Shaping a nanobody against a ribosome hibernation factor

A valine, flanked by two histidines on the same face of a beta strand, marks the site studied here, with charged residues on neighbouring strands and a helix alongside. The target is ribosome hibernation promoting factor from a Planctomycetota bacterium, possibly just one domain of it, and the binder is a nanobody. Every structure here, and every verdict on whether an edit helps, harms or preserves binding, is computed rather than measured.

Target sequence: MIVTFTPLLDRGLAVVGEEAPIMVDIHISGVHFQVSEKIKTHIHEKLGSLSRFHTGLKTLHVTIHEAEKFGYRVDVDMHLPHGKHVVAHDNEETVYSAIDMVSDKCAAQLRKIHEREIDSHRHAAVIR

Starting nanobody: EVQLVESGGGLVQAGGSLRLSCVASGITISDHVMAWYRQPPGNERDWVATIYGDRTSYADSVKGRFTVSRDNAKNTLYLQMNSLEPEDTATYYCWDQDNSIWGQGTLVTVSS

Residues are numbered sequentially along each chain, not by an antibody scheme. Each trial edits the best design so far, called the incumbent, and is compared with it. The first incumbent is the starting nanobody, which has no reliable modelled position on the target.

True or false: the T50I/S100I variant would outperform the starting nanobody? True, it is predicted to bind better and becomes the incumbent. A defined complex now appears. In the binder's CDR2, I50 rests on target V87, while in CDR3, I100 lies against K112, I113 and R116 of the target helix and hydrogen-bonds to R116 through its backbone. Both edits replace a small polar side chain with a hydrophobic one, which plausibly suits valine, isoleucine and the carbon stems of lysine and arginine. Neither can take the credit alone.

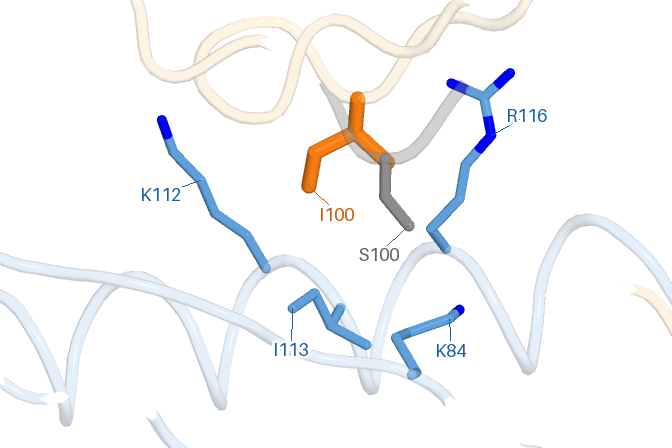
S100I is shown near target K112, I113 and R116, with the old side chain gray, the new one orange and target residues blue, as in all the close-ups. The close-ups each come from a single predicted structure, whose polar contacts are dashed; only those that persist from model to model count as bonds in the text.

Is Q97I, in CDR3, better, worse or a tie? Far worse, by prediction. The binder's Q97 lies against target V86 and V87, and its side chain hydrogen-bonds to the backbone of V87. Isoleucine offers hydrophobic surface but cannot make that bond, and the variant has no dependable placement. The amide may be what fixes the loop against the strand.

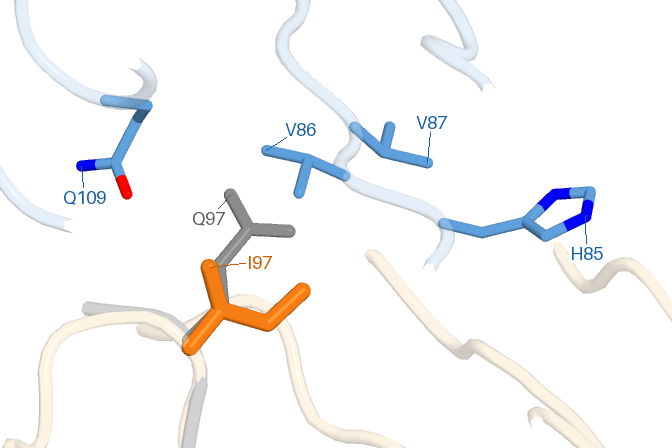
Q97I is laid onto the earlier design's pose beside target V86 and V87.

True or false: with R55S/Q97G, the binder no longer binds as well as the incumbent? True, predicted binding falls sharply and the model cannot place the complex with confidence. Serine gives up the reach that lets the binder's R55, in CDR2, hydrogen-bond to target H65 and form a salt bridge with D75. Glycine removes the side chain at 97 altogether. That loss could be enough, so this pair says little about serine at 55.

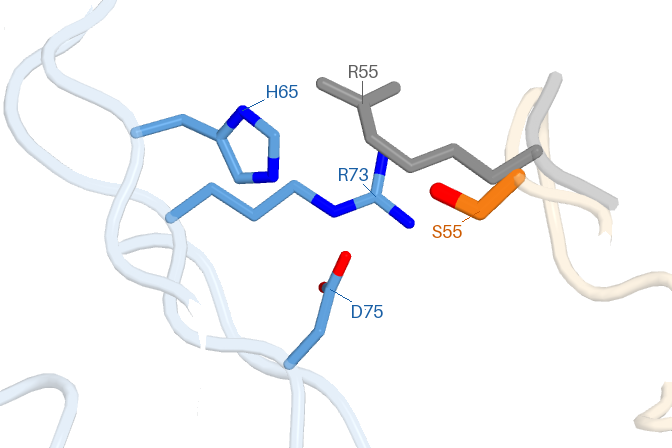
R55S is laid onto the earlier design's pose near target H65, R73 and D75.

Is R55Y worth making? Probably not, as a large fall in binding is predicted. The binder's arginine has a mixed environment, attracted to target D75 and bonded to H65 but close to the like charge of R73. Tyrosine removes both the attraction and the repulsion, and no trustworthy pose remains. Its rigid ring may fit poorly here, though without a structure that is a guess.

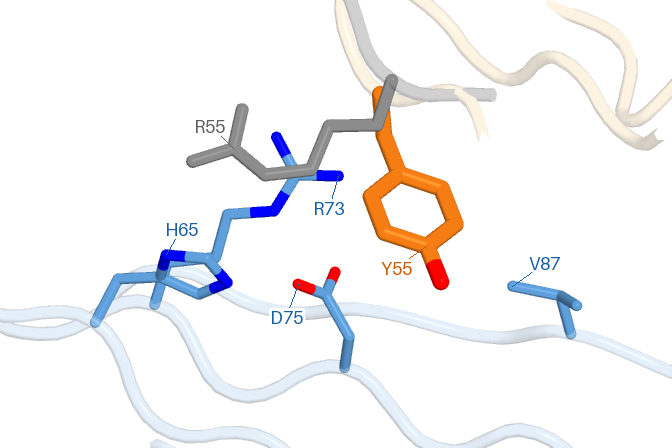
R55Y is shown with target H65, R73 and D75.

Can R55T be ordered without fear of losing binding? Yes, binding is expected to improve, and this variant becomes the incumbent. The binder's T55 gives up arginine's links to target H65 and D75 and hydrogen-bonds instead to R73, turning a repelling neighbour into a partner. The salt bridge is evidently dispensable. Since tyrosine also removes the charge, threonine's compact shape and well-placed hydroxyl probably matter too.

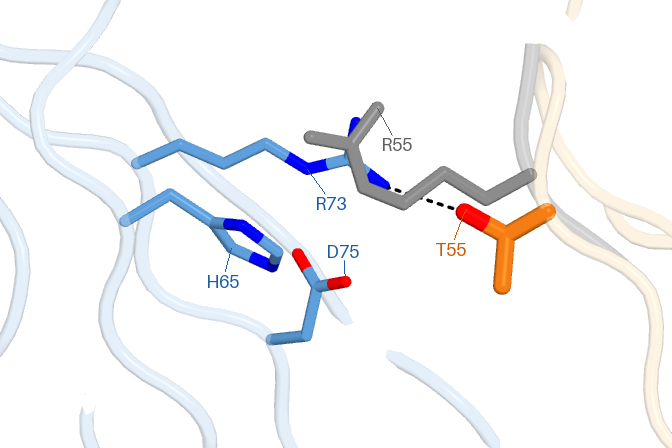
R55T is shown with target H65, R73 and D75.

True or false: Y52F, in CDR2, would outperform the incumbent? False, it is predicted to underperform. The binder's Y52 spreads its ring over target D75, V87 and H89 and hydrogen-bonds to D75. Phenylalanine touches the same residues but lacks the hydroxyl, so the missing bond is the likeliest cost in this background.

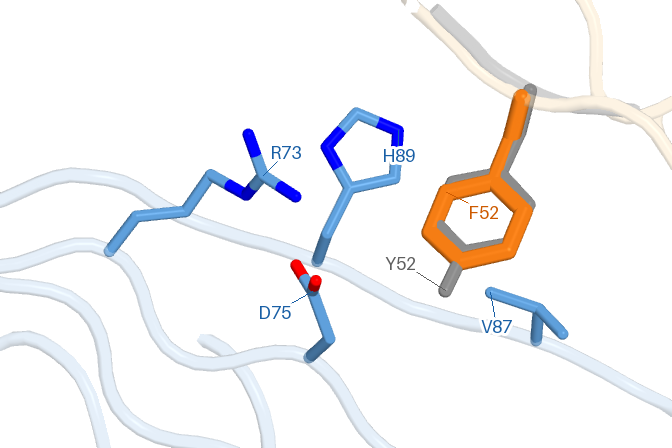
Y52F is shown against target D75, V87 and H89.

Does Q97R/D98Y rate as better, worse or a tie? The prediction is much worse. In the incumbent, these CDR3 neighbours connect two parts of the site, with Q97 bonded to the target strand at V87 and the backbone of D98 bonded to K112 in the helix. With two bulkier residues in their place, the binder has no settled position, and the pair does not show which edit is responsible.

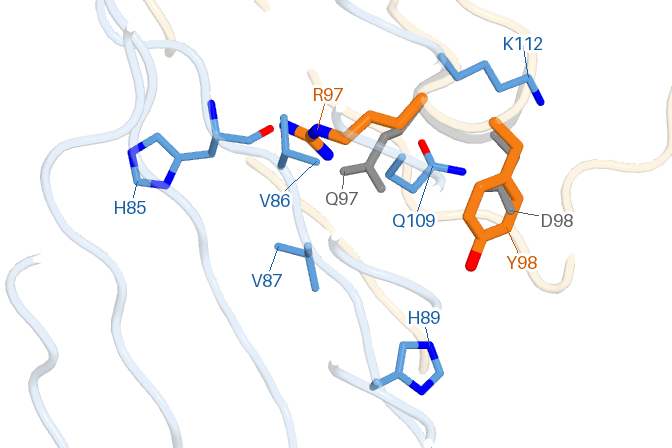
Q97R/D98Y is laid onto the earlier design's pose near target V86, V87 and K112.

True or false: with Q97R alone, the binder falls short of the incumbent? True, and by a wide predicted margin. The pose again becomes unreliable, so the arginine is enough to account for the previous result. Arginine can donate hydrogen bonds, but it is longer than glutamine, is charged and has no side-chain acceptor. The backbone of target V87 seems to need a partner of particular length and geometry.

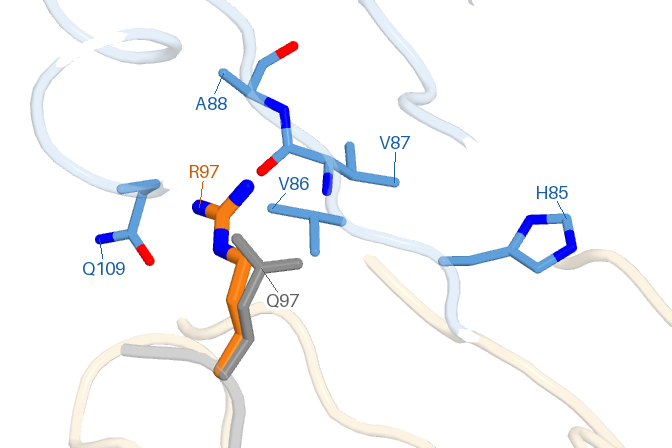
Q97R is laid onto the earlier design's pose beside target V86 and V87.

Is N99L/I101Q, in CDR3, worth a try? Not for binding, since little change is expected, and the incumbent stays. Binder position 99 hydrogen-bonds to target R116 through its backbone, which leucine does just as asparagine does. Position 101 has no lasting contact with the target before or after. Neither side chain appears to contribute much.

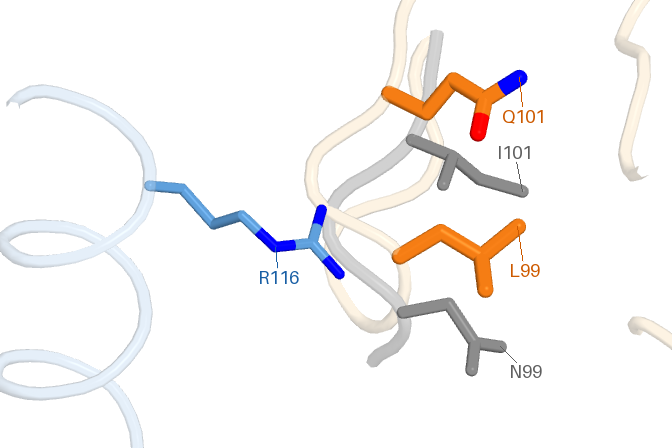
N99L/I101Q is shown with target R116.

Is S57I, in CDR2, safe to order? Yes, predicted binding improves, and the edit joins the incumbent. The binder's S57 has no consistent partner, and I57 only grazes target D77, which hardly explains the gain. New contacts appear in the binder's framework, however: E44 leans on target H82, and W47 hydrogen-bonds to H85 and, backbone to backbone, to G83. The larger side chain may help indirectly by adjusting how the nanobody sits.

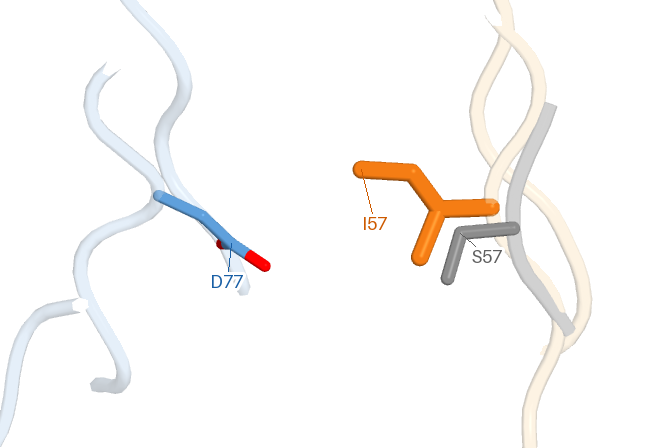
S57I is shown near target D77.

True or false: I50L/D98L would beat the incumbent? False, the two are predicted to roughly tie, so the incumbent stands. The binder's L50 covers target H85 and V87, as I50 does by this stage. L98 keeps the backbone bond to target K112 and adds another to Q109, while framework W47 loses its bonds to G83 and H85. These changes may offset one another, but neither isoleucine at 50 nor the acid at 98 looks essential.

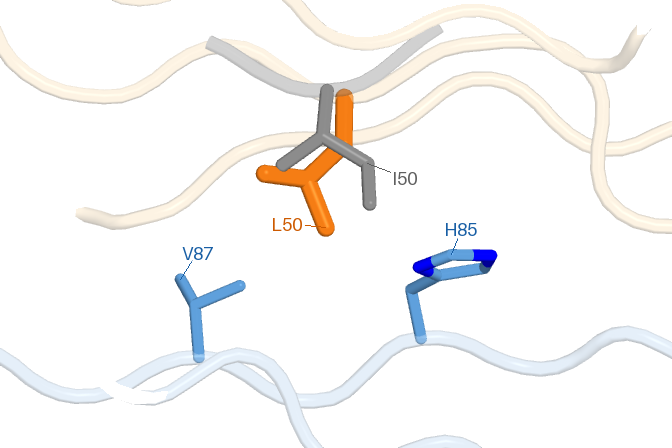
I50L is shown against target H85 and V87.

Better, worse or a tie for Y52D/I100N? Far worse in the prediction. The binder's D52 still touches target V87 and hydrogen-bonds to H89, but it replaces the ring with a negative charge close to that of D75. N100 stays against target I113 and R116 but loses K112 and the backbone bond to R116. Elsewhere, binder W95 gains contact with target K84, and binder Q97 parts from Q109. Charge repulsion and a poorer hydrophobic fit are both plausible causes, and this trial cannot separate them.

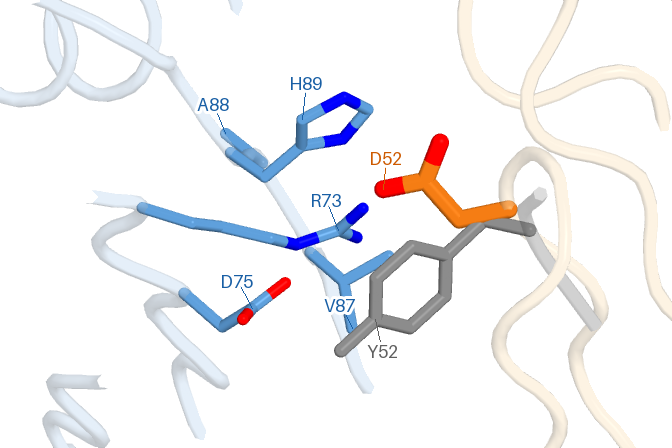
Y52D is shown with target D75, V87 and H89.

True or false: with I50T/Y52F, the binder no longer matches the incumbent? False, it is predicted to bind better, and both edits are carried forward. T50, the binder's original residue, keeps contact with target V87 but not H85. F52 covers D75, V87 and H89 without tyrosine's hydrogen bond. Binder I57 now settles against target D77 and W95 against K84, while W47 loses its bonds to G83 and H85.

Y52F alone lowers predicted binding in the earlier design, so context matters. The smaller residue at 50, perhaps together with I57, may let the surfaces meet differently, but I50T is never tested alone.

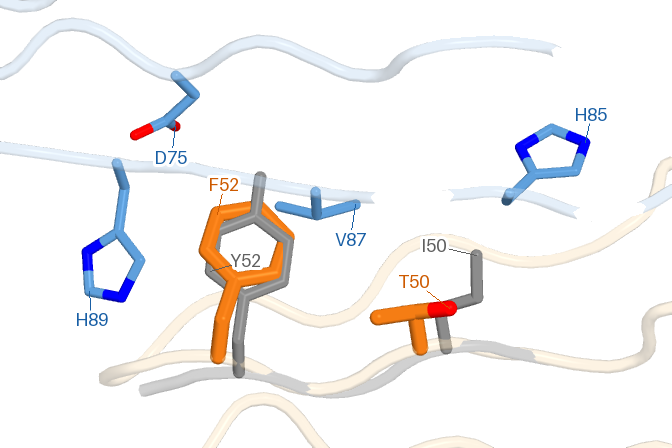
I50T/Y52F is shown with target D75, H85, V87 and H89.

Is F52I/T55K worth making? Probably not, because predicted binding drops steeply. The binder's I52 touches target V87, A88 and H89 but no longer covers D75. K55 forms a salt bridge with D75, yet trades threonine's hydrogen bond to R73 for a positive side chain lying against that arginine. Binder I57 also loses contact with target D77. Either edit could be responsible, and the new salt bridge does not make up for the losses.

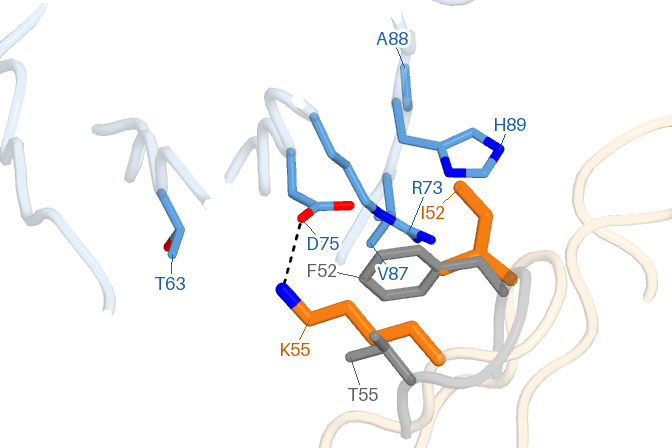
F52I/T55K is shown with target R73, D75, V87 and H89.

Can F52W/N99D be ordered without giving up binding? Yes, binding is expected to hold about steady, though the incumbent is kept. The binder's W52 covers target D75, V87 and H89 and restores a hydrogen bond to D75, while D99 retains the backbone bond to R116. The contacts of binder T50 with V87 and binder I57 with D77 disappear. The larger ring may gain its bond at the expense of its neighbours' fit.

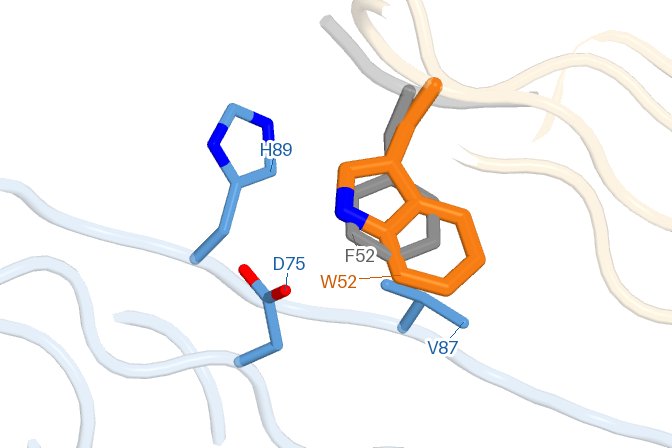
F52W is shown against target D75, V87 and H89.

True or false: Q97V would outperform the incumbent? False, it is predicted to do far worse, with no credible pose. Valine might seem a natural match for target V86 and V87, but it is shorter than glutamine and, like isoleucine, cannot bond to the V87 backbone through its side chain. The improvements in CDR2 do not appear to relieve that need.

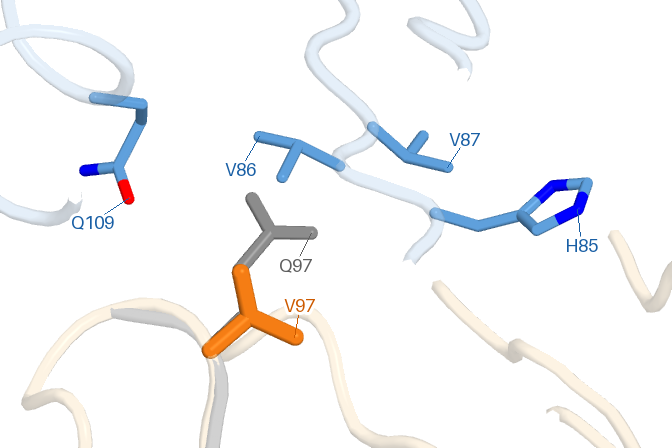
Q97V is laid onto the earlier design's pose beside target V86 and V87.

Where does G53Y/I100L land: better, worse or a tie? Roughly a tie, as computed, leaving the incumbent in place. In CDR2, the binder's G53 only brushes target H89, whereas Y53 lies against R73, and binder D54 gains a salt bridge to that same arginine. L100 reproduces isoleucine's contacts with the target helix. Against these gains, binder T50 leaves V87 and N99 loses its backbone bond to R116, so the contacts seem redistributed with no net benefit.

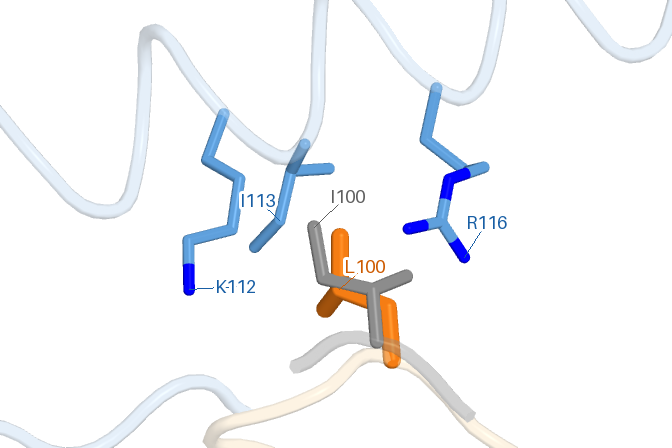
I100L is shown against target K112, I113 and R116.

True or false: with I57L/Q97K, the binder no longer binds as well as the incumbent? True, a large loss is predicted and the complex cannot be placed reliably. Leucine alters the shape that meets target D77, and lysine replaces the neutral amide at the V87 backbone with a flexible positive charge. Given the other results at binder position 97, lysine is the likelier cause, although the two edits are not separated.

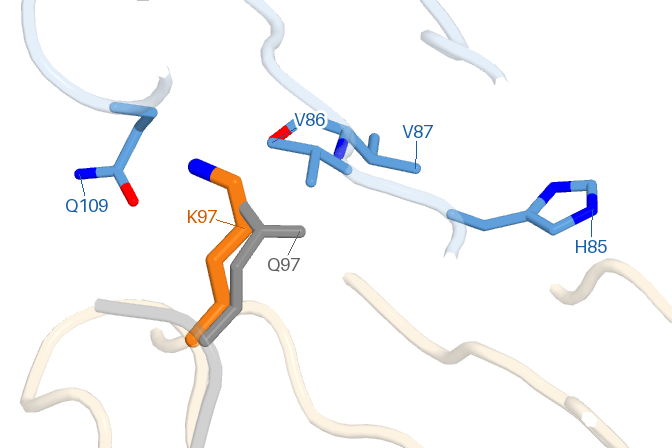
Q97K is laid onto the earlier design's pose beside target V86 and V87.

The best design overall is the incumbent that emerges from I50T/Y52F. It differs from the start by Y52F/R55T/S57I/S100I, has a confidently modelled interface and is predicted to bind far better.

Final nanobody: EVQLVESGGGLVQAGGSLRLSCVASGITISDHVMAWYRQPPGNERDWVATIFGDTTIYADSVKGRFTVSRDNAKNTLYLQMNSLEPEDTATYYCWDQDNIIWGQGTLVTVSS

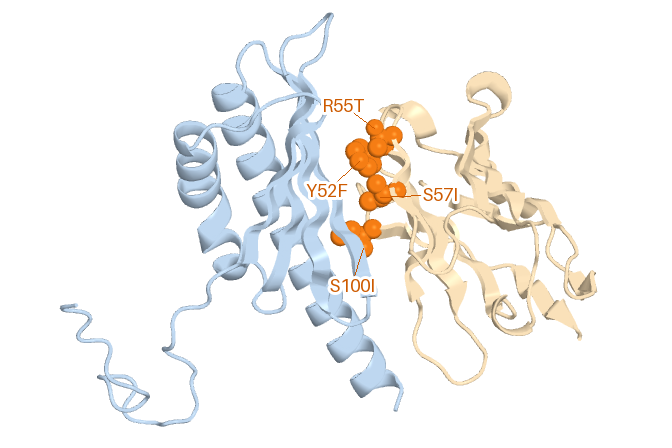
The whole final complex is shown with the target pale blue, the binder pale orange and the side chains that differ from the start as orange spheres.

For this target, the predictions favor above all a glutamine at binder position 97, lying on target V86 and V87 and bonding to the V87 backbone. Every variant that replaces it loses a reliable pose. They also favor an aromatic ring at binder 52 over target D75, V87 and H89, with the preferred ring depending on its neighbours. CDR2 is best completed by a small, neutral threonine at 55 to bond with target R73, isoleucine at 57 beside D77, and threonine at 50 on V87 when 52 is phenylalanine.

On the target helix, the predictions favor isoleucine or leucine at binder 100 against K112, I113 and R116. Binder positions 98 and 99 bond through their backbones and appear more tolerant. The final model also draws support from binder Y37, E44, W47 and W95 around target H82, K84 and H85, though no trial edits them.

The predictions argue against replacing the binder's Q97 and against tyrosine or a long positive side chain at 55. More tentatively, because these edits come only in pairs, they disfavor an acid or a nonaromatic residue at 52 and a polar residue at 100.